Minibinder designs against the nitrite reductase small subunit

The target was the nitrite reductase (NADH) small subunit from Actinomycetota.

Target sequence: MTAIADPTWTLVGRVEDVPMLEGRTTAVDGRRIAIFRLPDGLAAIDAHCPHAAGPLADGIVADSCVTCPLHGRRFDLTTGLALNGDEAVAVHEIREEDGALWVRLA

Starting binder sequence: QAARDARTITLAQLLRKLRKAIEKMVEYGIVDEEYVDGYLADNLDLFPELGLTARQKRRIVRAGRAYFREQARLQ

This is the structural model for those sequences.
């Protein structure tokens, strides 16, 4: 029970509400965060592409990357680095405990 | 059952996400239909395991462009 006992973690939802290979936007301490459910785990990044503030949670997920719907910038969900540019998004910690999703800002 | 489809999207899921992306493009003021066509084509090419033929991809792109026009008209 590490996340519920540690105030640096924020409850952001339940894993059952995030379909596989999909993203959801949430807020943690006033910061917009996109969370993703992947075959091998969970990912959390800033919700908006730095180029034009594109909504990354609505992007196509493939190969542990997400493609921004506005200008096609593709970000690695593990590193936050763009594959087709020099942009980056912050990667945050995400954890599932008993079906609950917790995020801690990096 | 193996870890099949661990990185695989279904066609239905992909089409739903592409439609959502088009809705976001309209919401954010994108007006360039050629960009829409390219986005759709590029993202269909990410999933060769779906077995889509070039003809099927072109039909999807045309349907997506039509959806873009309809969404833009409703704004």
């Amino acid at each position: 029970m590490t996340a519920i006992a540690d105030p640096t973690w924020t409850l952001v939802g339940r894993v059952e509400d995030v379909p596989m290979l999909e993203g959801r936007t949430t807020a943690v301490d006033g910061r917009r965060i996109a969370i993703f459910r992947l075959p091998d785990g969970l990912a959390a990044i800033d919700a908006h592409c730095p180029h034009a503030a594109g909504p990354l949670a609505d992007g196509i997920v493939a190969d542990s990357c997400v493609t921004c719907p506005l200008h096609g910038r593709r970000f690695d969900l593990t590193t936050g680095l763009a594959l087709n540019g020099d942009e980056a998004v912050a990667v945050h910690e995400i954890r599932e405990e008993d079906g609950a999703l917790w995020v801690r800002l990096a | 059952q193996a870890a099949r489809d661990a990185r695989t999207i279904t066609l239905a899921q992909l089409l739903r996400k592409l439609r959502k992306a088009i809705e976001k493009m309209v919401e954010y003021g994108i007006v360039d239909e050629e960009y829409v066509d390219g986005y759709l084509a590029d993202n269909l090419d990410l999933f060769p395991e779906l077995g889509l033929t070039a003809r099927q991809k072109r039909r999807i792109v045309r349907a997506g462009r039509a959806y873009f026009r309809e969404q833009a008209r409703l704004q």

Every structure and binding outcome here came from prediction, not measurement.

Design 1. The starting binder received Q13N, Y28V and F47L. Q13 had hydrogen-bonded to the backbone of target M20, Y28 had rested on target P55 and L70, and F47 on target I60 and A62. Predicted affinity was logged as greatly worsened. No reliable bound structure emerged. Losing two aromatic rings may have removed too much nonpolar contact, but no mutation could be singled out.

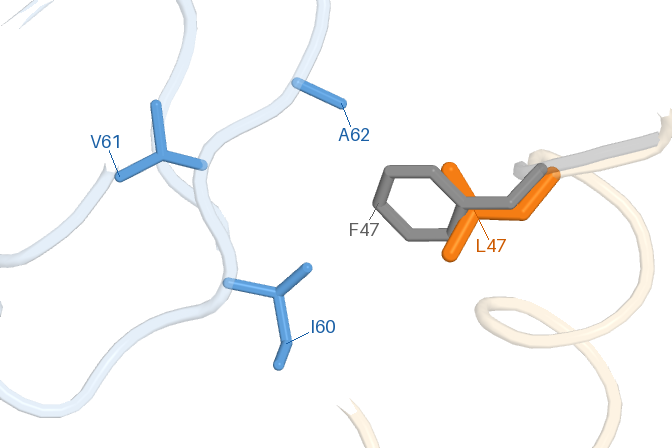
F47L near target I60, V61 and A62, with the variant laid onto the earlier pose (old side chain gray, new orange, target residues blue). The close-ups each come from a single predicted structure, whose polar contacts are dashed; only those that persist from model to model count as bonds in the text.

Design 2. R7M and L46M changed an arginine in helix 1 that grazed target P39 and a leucine in helix 3 that lay against target A62. The bottom line was poorer predicted binding. M7 settled onto P39, while M46 only brushed target A62 and R74. Looser packing at position 46 or the lost charge at position 7 could have been responsible.

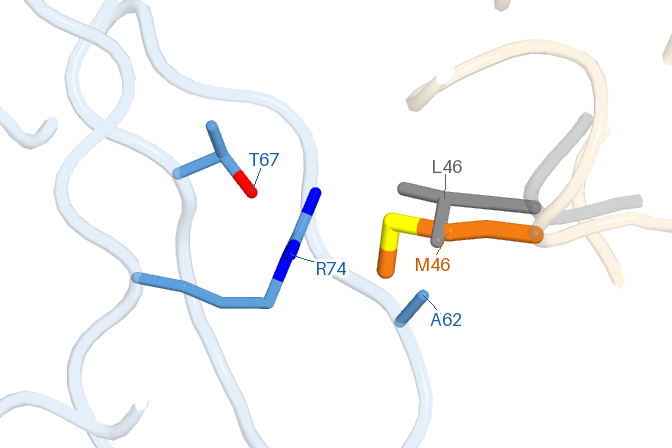
L46M beside target A62, T67 and R74.

Design 3. A6S added a hydroxyl to a helix 1 residue with no consistent target contact. The predicted interface was likely about as good as the incumbent's, and the starting design stayed. S6 just reached target M20, suggesting a peripheral position where a small polar group mattered little.

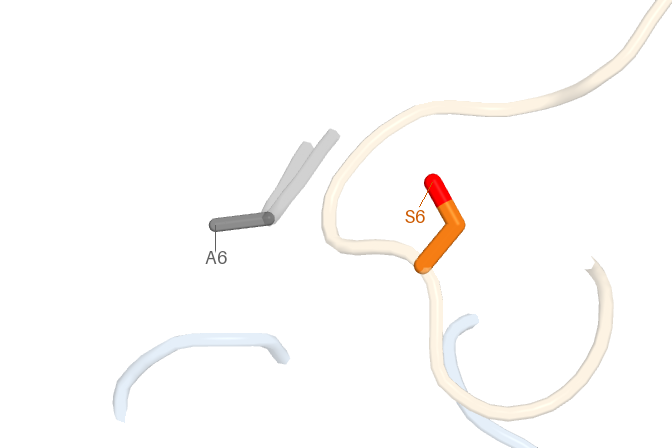
A6S, with the old binder laid onto the new pose and no target residue near enough to draw.

Design 4. L18M and M25W altered helix 2, where L18 had pressed against target I60 and M25 had skimmed target P69 and L70. The model indicated severely impaired binding. It could not place the binder with confidence. Tryptophan may have been too bulky beside the target loop, although its effect was not separated from that of L18M.

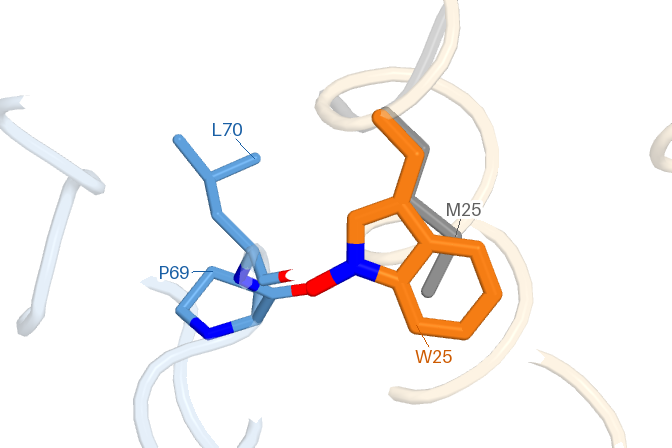
M25W beside target P69 and L70.

Design 5. Y39F removed the hydroxyl from a helix 3 ring that sat on target P69. Predicted affinity was logged as improved, and this design became the incumbent. F39 kept the proline contact. Elsewhere, binder R7 gained a hydrogen bond to the backbone of target P39, and binder K17 came off target I60. A purely nonpolar ring probably suited this patch, since burying an unpaired hydroxyl is costly.

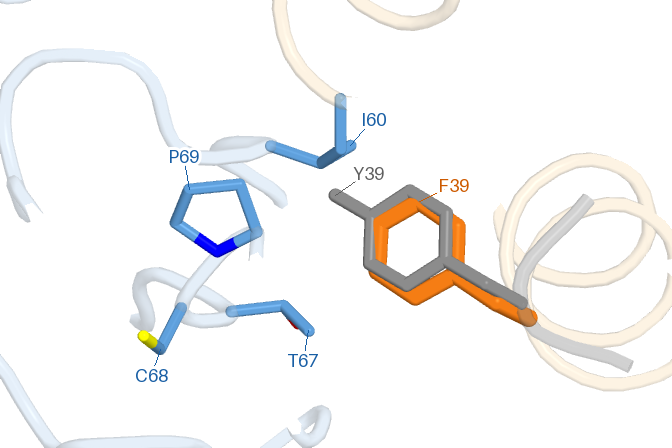
Y39F among target I60, T67, C68 and P69.

Design 6. R4Q, R7Q and I30S came together. R4 had no lasting target contact, R7 lay on target P39 and bonded to its backbone, and loop residue I30 leaned on target H71. The net result was poorer predicted binding. Q7 kept the packing but lost the hydrogen bond, S30 traded packing for a backbone hydrogen bond to H71, and Q4 stayed clear. Either loss might have outweighed the new bond.

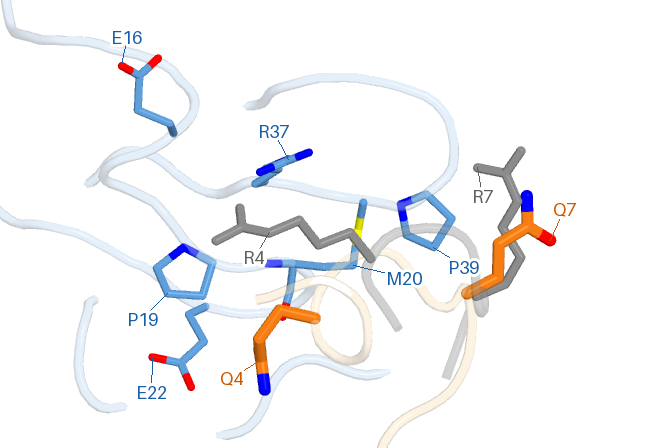
R7Q and R4Q with target E16, P19, M20, E22, R37 and P39.

Design 7. A21L enlarged a helix 2 alanine that sat directly against target P69. The computed interface was likely far worse than the incumbent's. No dependable binding arrangement was found. The simplest inference was that a methyl group filled the available space and leucine held the helix off the target.

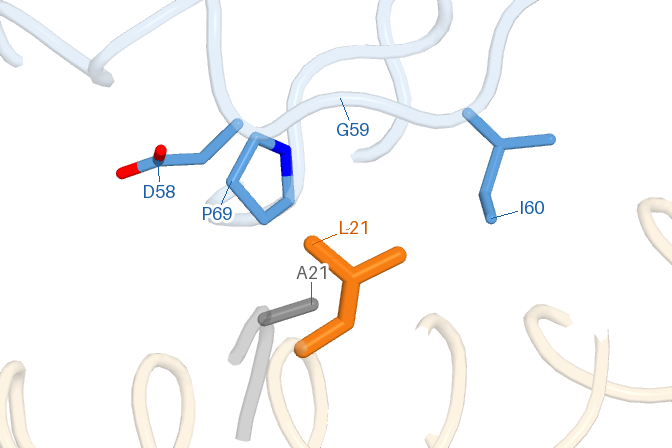
A21L near target D58, G59, I60 and P69.

Design 8. The mutations were K17R, Y35R and N43H. K17 had bonded to the backbone of target A57, and N43 had touched target I60. Y35 had lain against target L70 and H71, hydrogen-bonding to the backbone from L70 to G72. Model output pointed to impaired binding. R17 added a salt bridge to target E22 and H43 reached target T67, but R35 kept only the H71 packing. Binder R7, Q13 and I30 also lost contacts. Giving up the tyrosine's hold on the loop plausibly cost more than the additions returned.

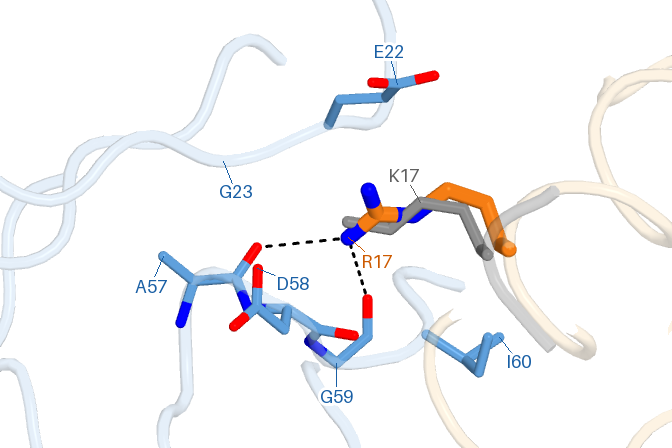
K17R with target E22, A57, D58, G59 and I60.

Design 9. K20R and N43Q changed a helix 2 lysine lying against target D58 and a helix 3 asparagine touching target I60. Expected affinity was logged as improved, and both mutations joined Y39F in the incumbent. R20 formed a salt bridge with D58, while Q43 kept I60 and hydrogen-bonded to target T67. Binder M25 and I30 also closed onto target P69 and L70, respectively. Longer side chains apparently reached polar partners more easily, though the credit could not be divided.

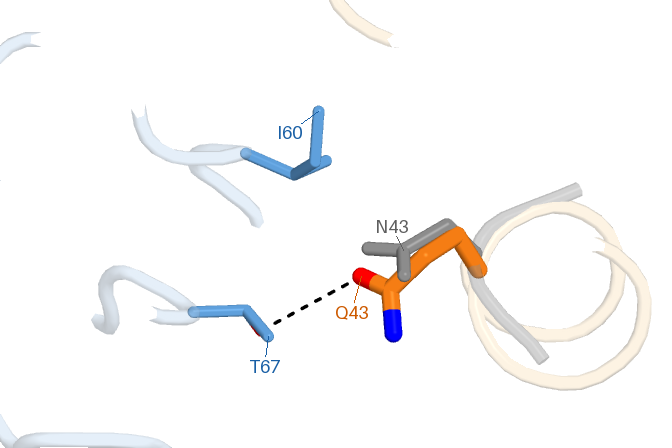
N43Q beside target I60 and T67.

Design 10. V31R and A72L replaced a loop valine at the edge of target L70 and H71 and a helix 4 alanine outside the interface. On balance, predicted binding was essentially unaffected, and neither was kept. Neither new side chain engaged the target, which probably explained the indifference despite some shifted contacts elsewhere.

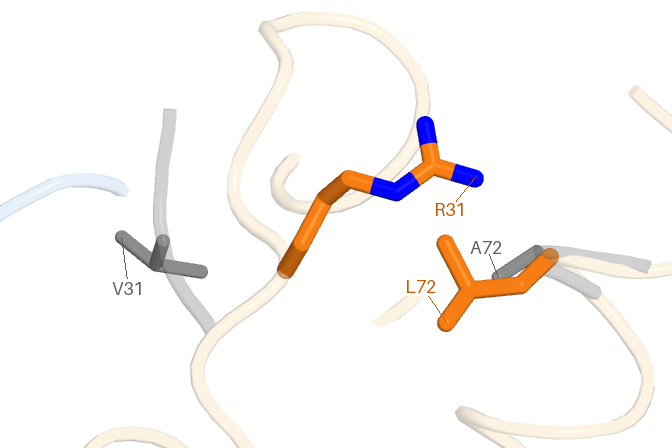
V31R and A72L, with the old binder laid onto the new pose and no target residue within drawing range.

Design 11. A2P, K24A and Y35E were combined. A2 had no regular partner, K24 stretched across target P55, D58 and P69, and Y35 held the target loop from L70 to G72. The modelled interface was likely worse than the incumbent's. A24 retained only P69, E35 scarcely reached H71, and P2 stayed free. Binder Q43 lost its bond to target T67, and binder L46 left target A62 and R74. Two anchoring points seemed to have weakened together.

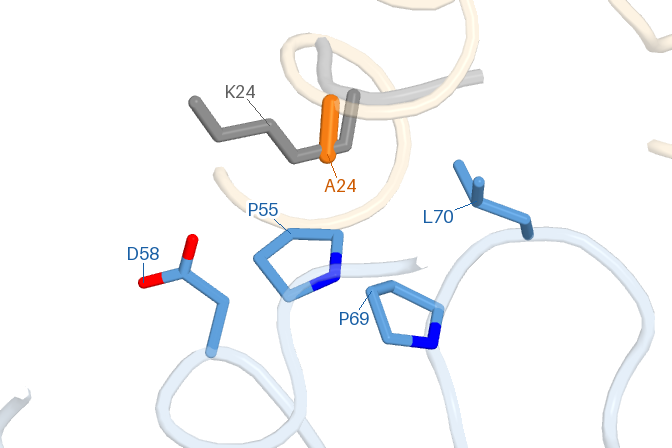
K24A near target P55, D58, P69 and L70.

Design 12. D5N and F47K changed a helix 1 aspartate salt-bridged to target R37 and the loop phenylalanine covering target I60 and A62. The model returned strongly impaired binding. N5 lost the salt bridge. K47 kept A62 and bonded to the backbone of target V61 but left I60, and binder R7 and Q43 lost hydrogen bonds. Both the broken ion pair and a charge on a nonpolar patch were plausible causes.

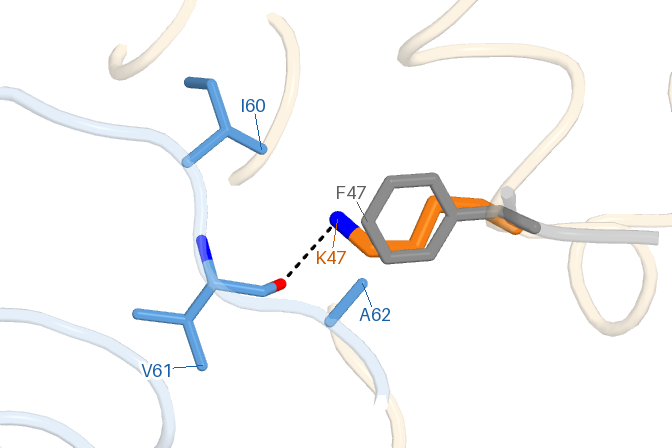
F47K beside target I60, V61 and A62.

Design 13. R20A, F39Y and F47H were applied. R20 had paired with target D58, F39 had contacted target P69 and G72, and F47 had covered target I60 and A62. Predicted affinity was logged as much worse. The complex had no trustworthy structure. Tyrosine 39 had allowed docking in the starting design, so the missing salt bridge or the more polar ring at position 47 probably contributed.

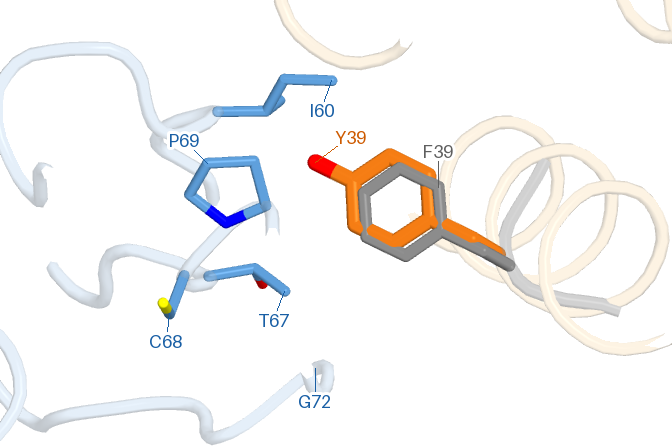
F39Y among target I60, T67, C68, P69 and G72.

Design 14. Y35N alone replaced the helix 3 tyrosine that lay on target L70 and H71 and bonded to that loop's backbone. The bottom line was far poorer predicted binding. The binder found no convincing position. Asparagine was presumably too short to supply either the ring's packing or the hydroxyl's reach, on which this incumbent appeared to depend.

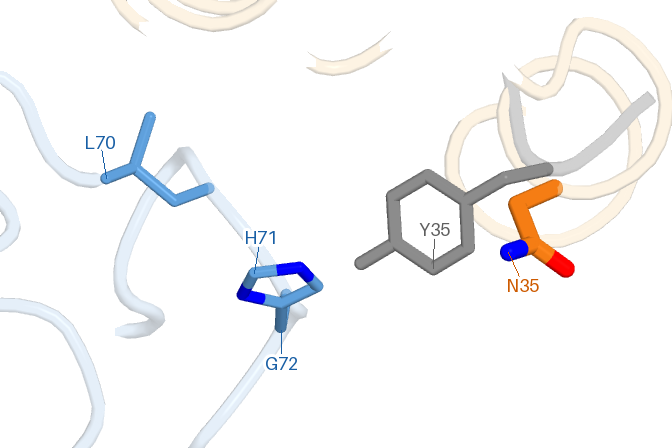
Y35N near target L70, H71 and G72.

Design 15. A21Y and Y35F changed the alanine facing target P69 and the tyrosine bonded to the backbone of target L70, H71 and G72. The predicted interface was likely much worse than the incumbent's. No reliable complex formed. Crowding at position 21 would agree with design 7, but phenylalanine also lacked the hydrogen-bonding hydroxyl at position 35.

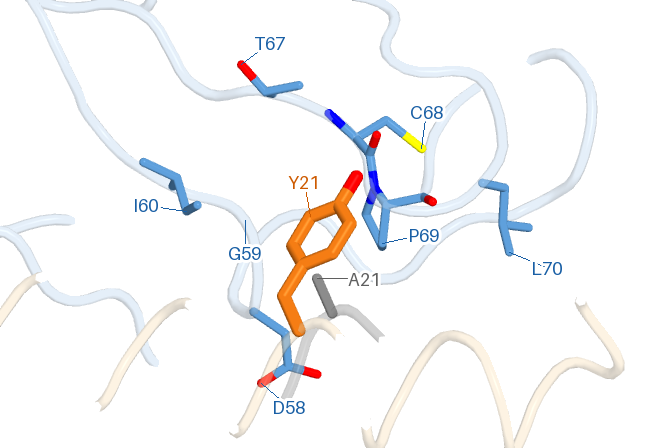
A21Y with target residues including D58, I60, P69 and L70.

Design 16. K17A, M25Q and Y35E were introduced. K17 had touched target I60 and bonded to the backbone of target G59, M25 had rested on target P69, and Y35 had held target L70 through G72. Model output showed improved binding, and all three entered the incumbent. A17 kept I60, Q25 bonded to the P69 backbone and lay against L70, and E35 only grazed H71. Binder V31 and F39 gained packing on target L70 and I60, respectively, while binder R7 and Q13 lost hydrogen bonds. Q25 may have given the loop another anchor and made the tyrosine dispensable, but no design isolated it.

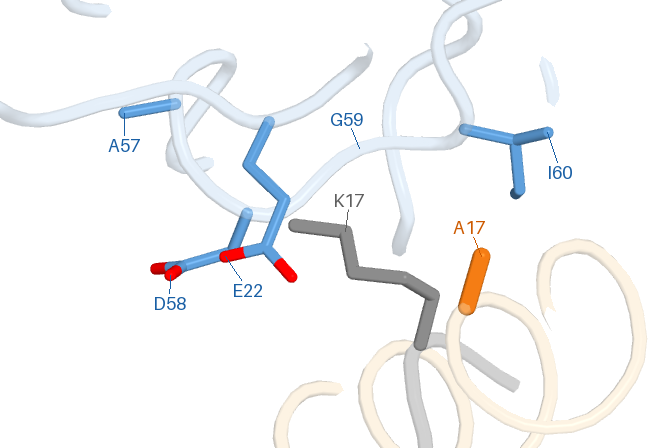
K17A with target E22, A57, D58, G59 and I60.

Design 17. L15K and K24A both fell in helix 2. L15 had no persistent target contact, whereas K24 spanned target P55, D58 and P69 and formed a salt bridge with D58. Computed affinity was logged as worsened. A24 again kept only P69, and K15 did not engage. Loss of the lysine's reach and charge fitted both this result and design 11, though L15K might also have disturbed the binder's fold.

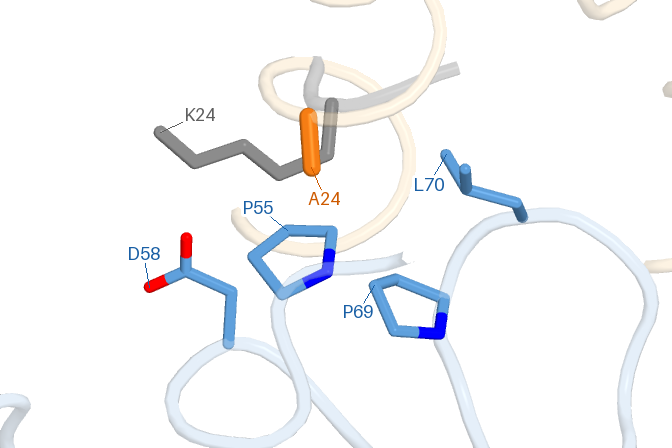
K24A beside target P55, D58, P69 and L70.

Design 18. The mutations were Q1N, I9A and E27A. Of the old residues, only I9, in a loop, had consistently met the target, at L21 and A62. The net result was far poorer predicted binding. None of the replacements held a contact, and binder A17 left target I60, although binder Q13, I30 and F47 gained interactions. Losing the isoleucine's nonpolar bulk was the likeliest cause, but it was not tested alone.

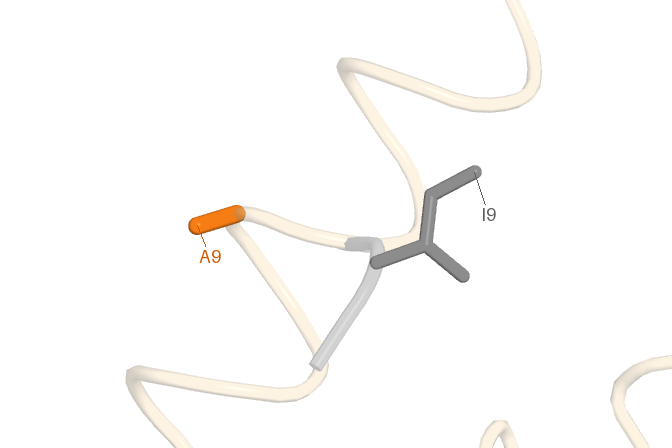
I9A, with the old binder laid onto the new pose and no target residue close enough to draw.

Design 19. Q13R replaced a helix 2 glutamine that lightly touched target L21. The modelled interface was likely on a par with the incumbent's, and the mutation was not kept. R13 lay more fully against L21 but formed no salt bridge, so the extra contact seemed to be worth little.

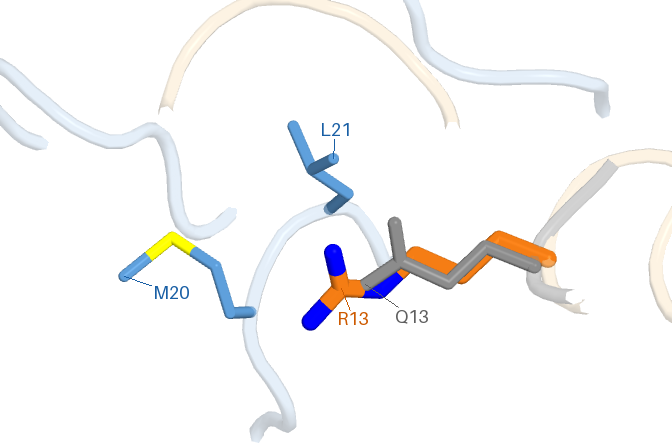
Q13R beside target M20 and L21.

Design 16 was the best overall, carrying K17A, K20R, M25Q, Y35E, Y39F and N43Q. Its interface was confidently modelled, and its predicted binding was far better than that of the starting design.

Final binder sequence: QAARDARTITLAQLLRALRRAIEKQVEYGIVDEEEVDGFLADQLDLFPELGLTARQKRRIVRAGRAYFREQARLQ

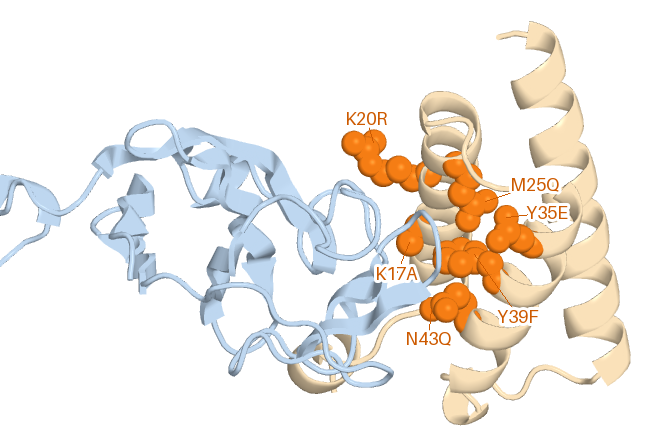
The final complex, with the target pale blue, the binder pale orange and side chains that differ from the start as orange spheres.

The predictions favored nonpolar cover for target L21, I60, A62 and P69, supplied by binder I9, A17, L18, A21, F39 and F47. Position 21 did best as a small residue, and position 39 as phenylalanine rather than tyrosine. Target D58 was best met by long, positive side chains, binder R20 and K24. The target loop from P69 to G72 appeared to want a hydrogen bond to its backbone, from binder Y35 or, in the best design, Q25, surrounded by packing from binder Y28, I30 and V31.

The predictions disfavored enlarging binder position 21 and removing Y35 without another anchor for that loop. On the weaker evidence of combined mutations, they also argued against alanine at binder positions 9, 20 or 24, tryptophan at 25, and replacing F47 with a smaller, polar or charged side chain.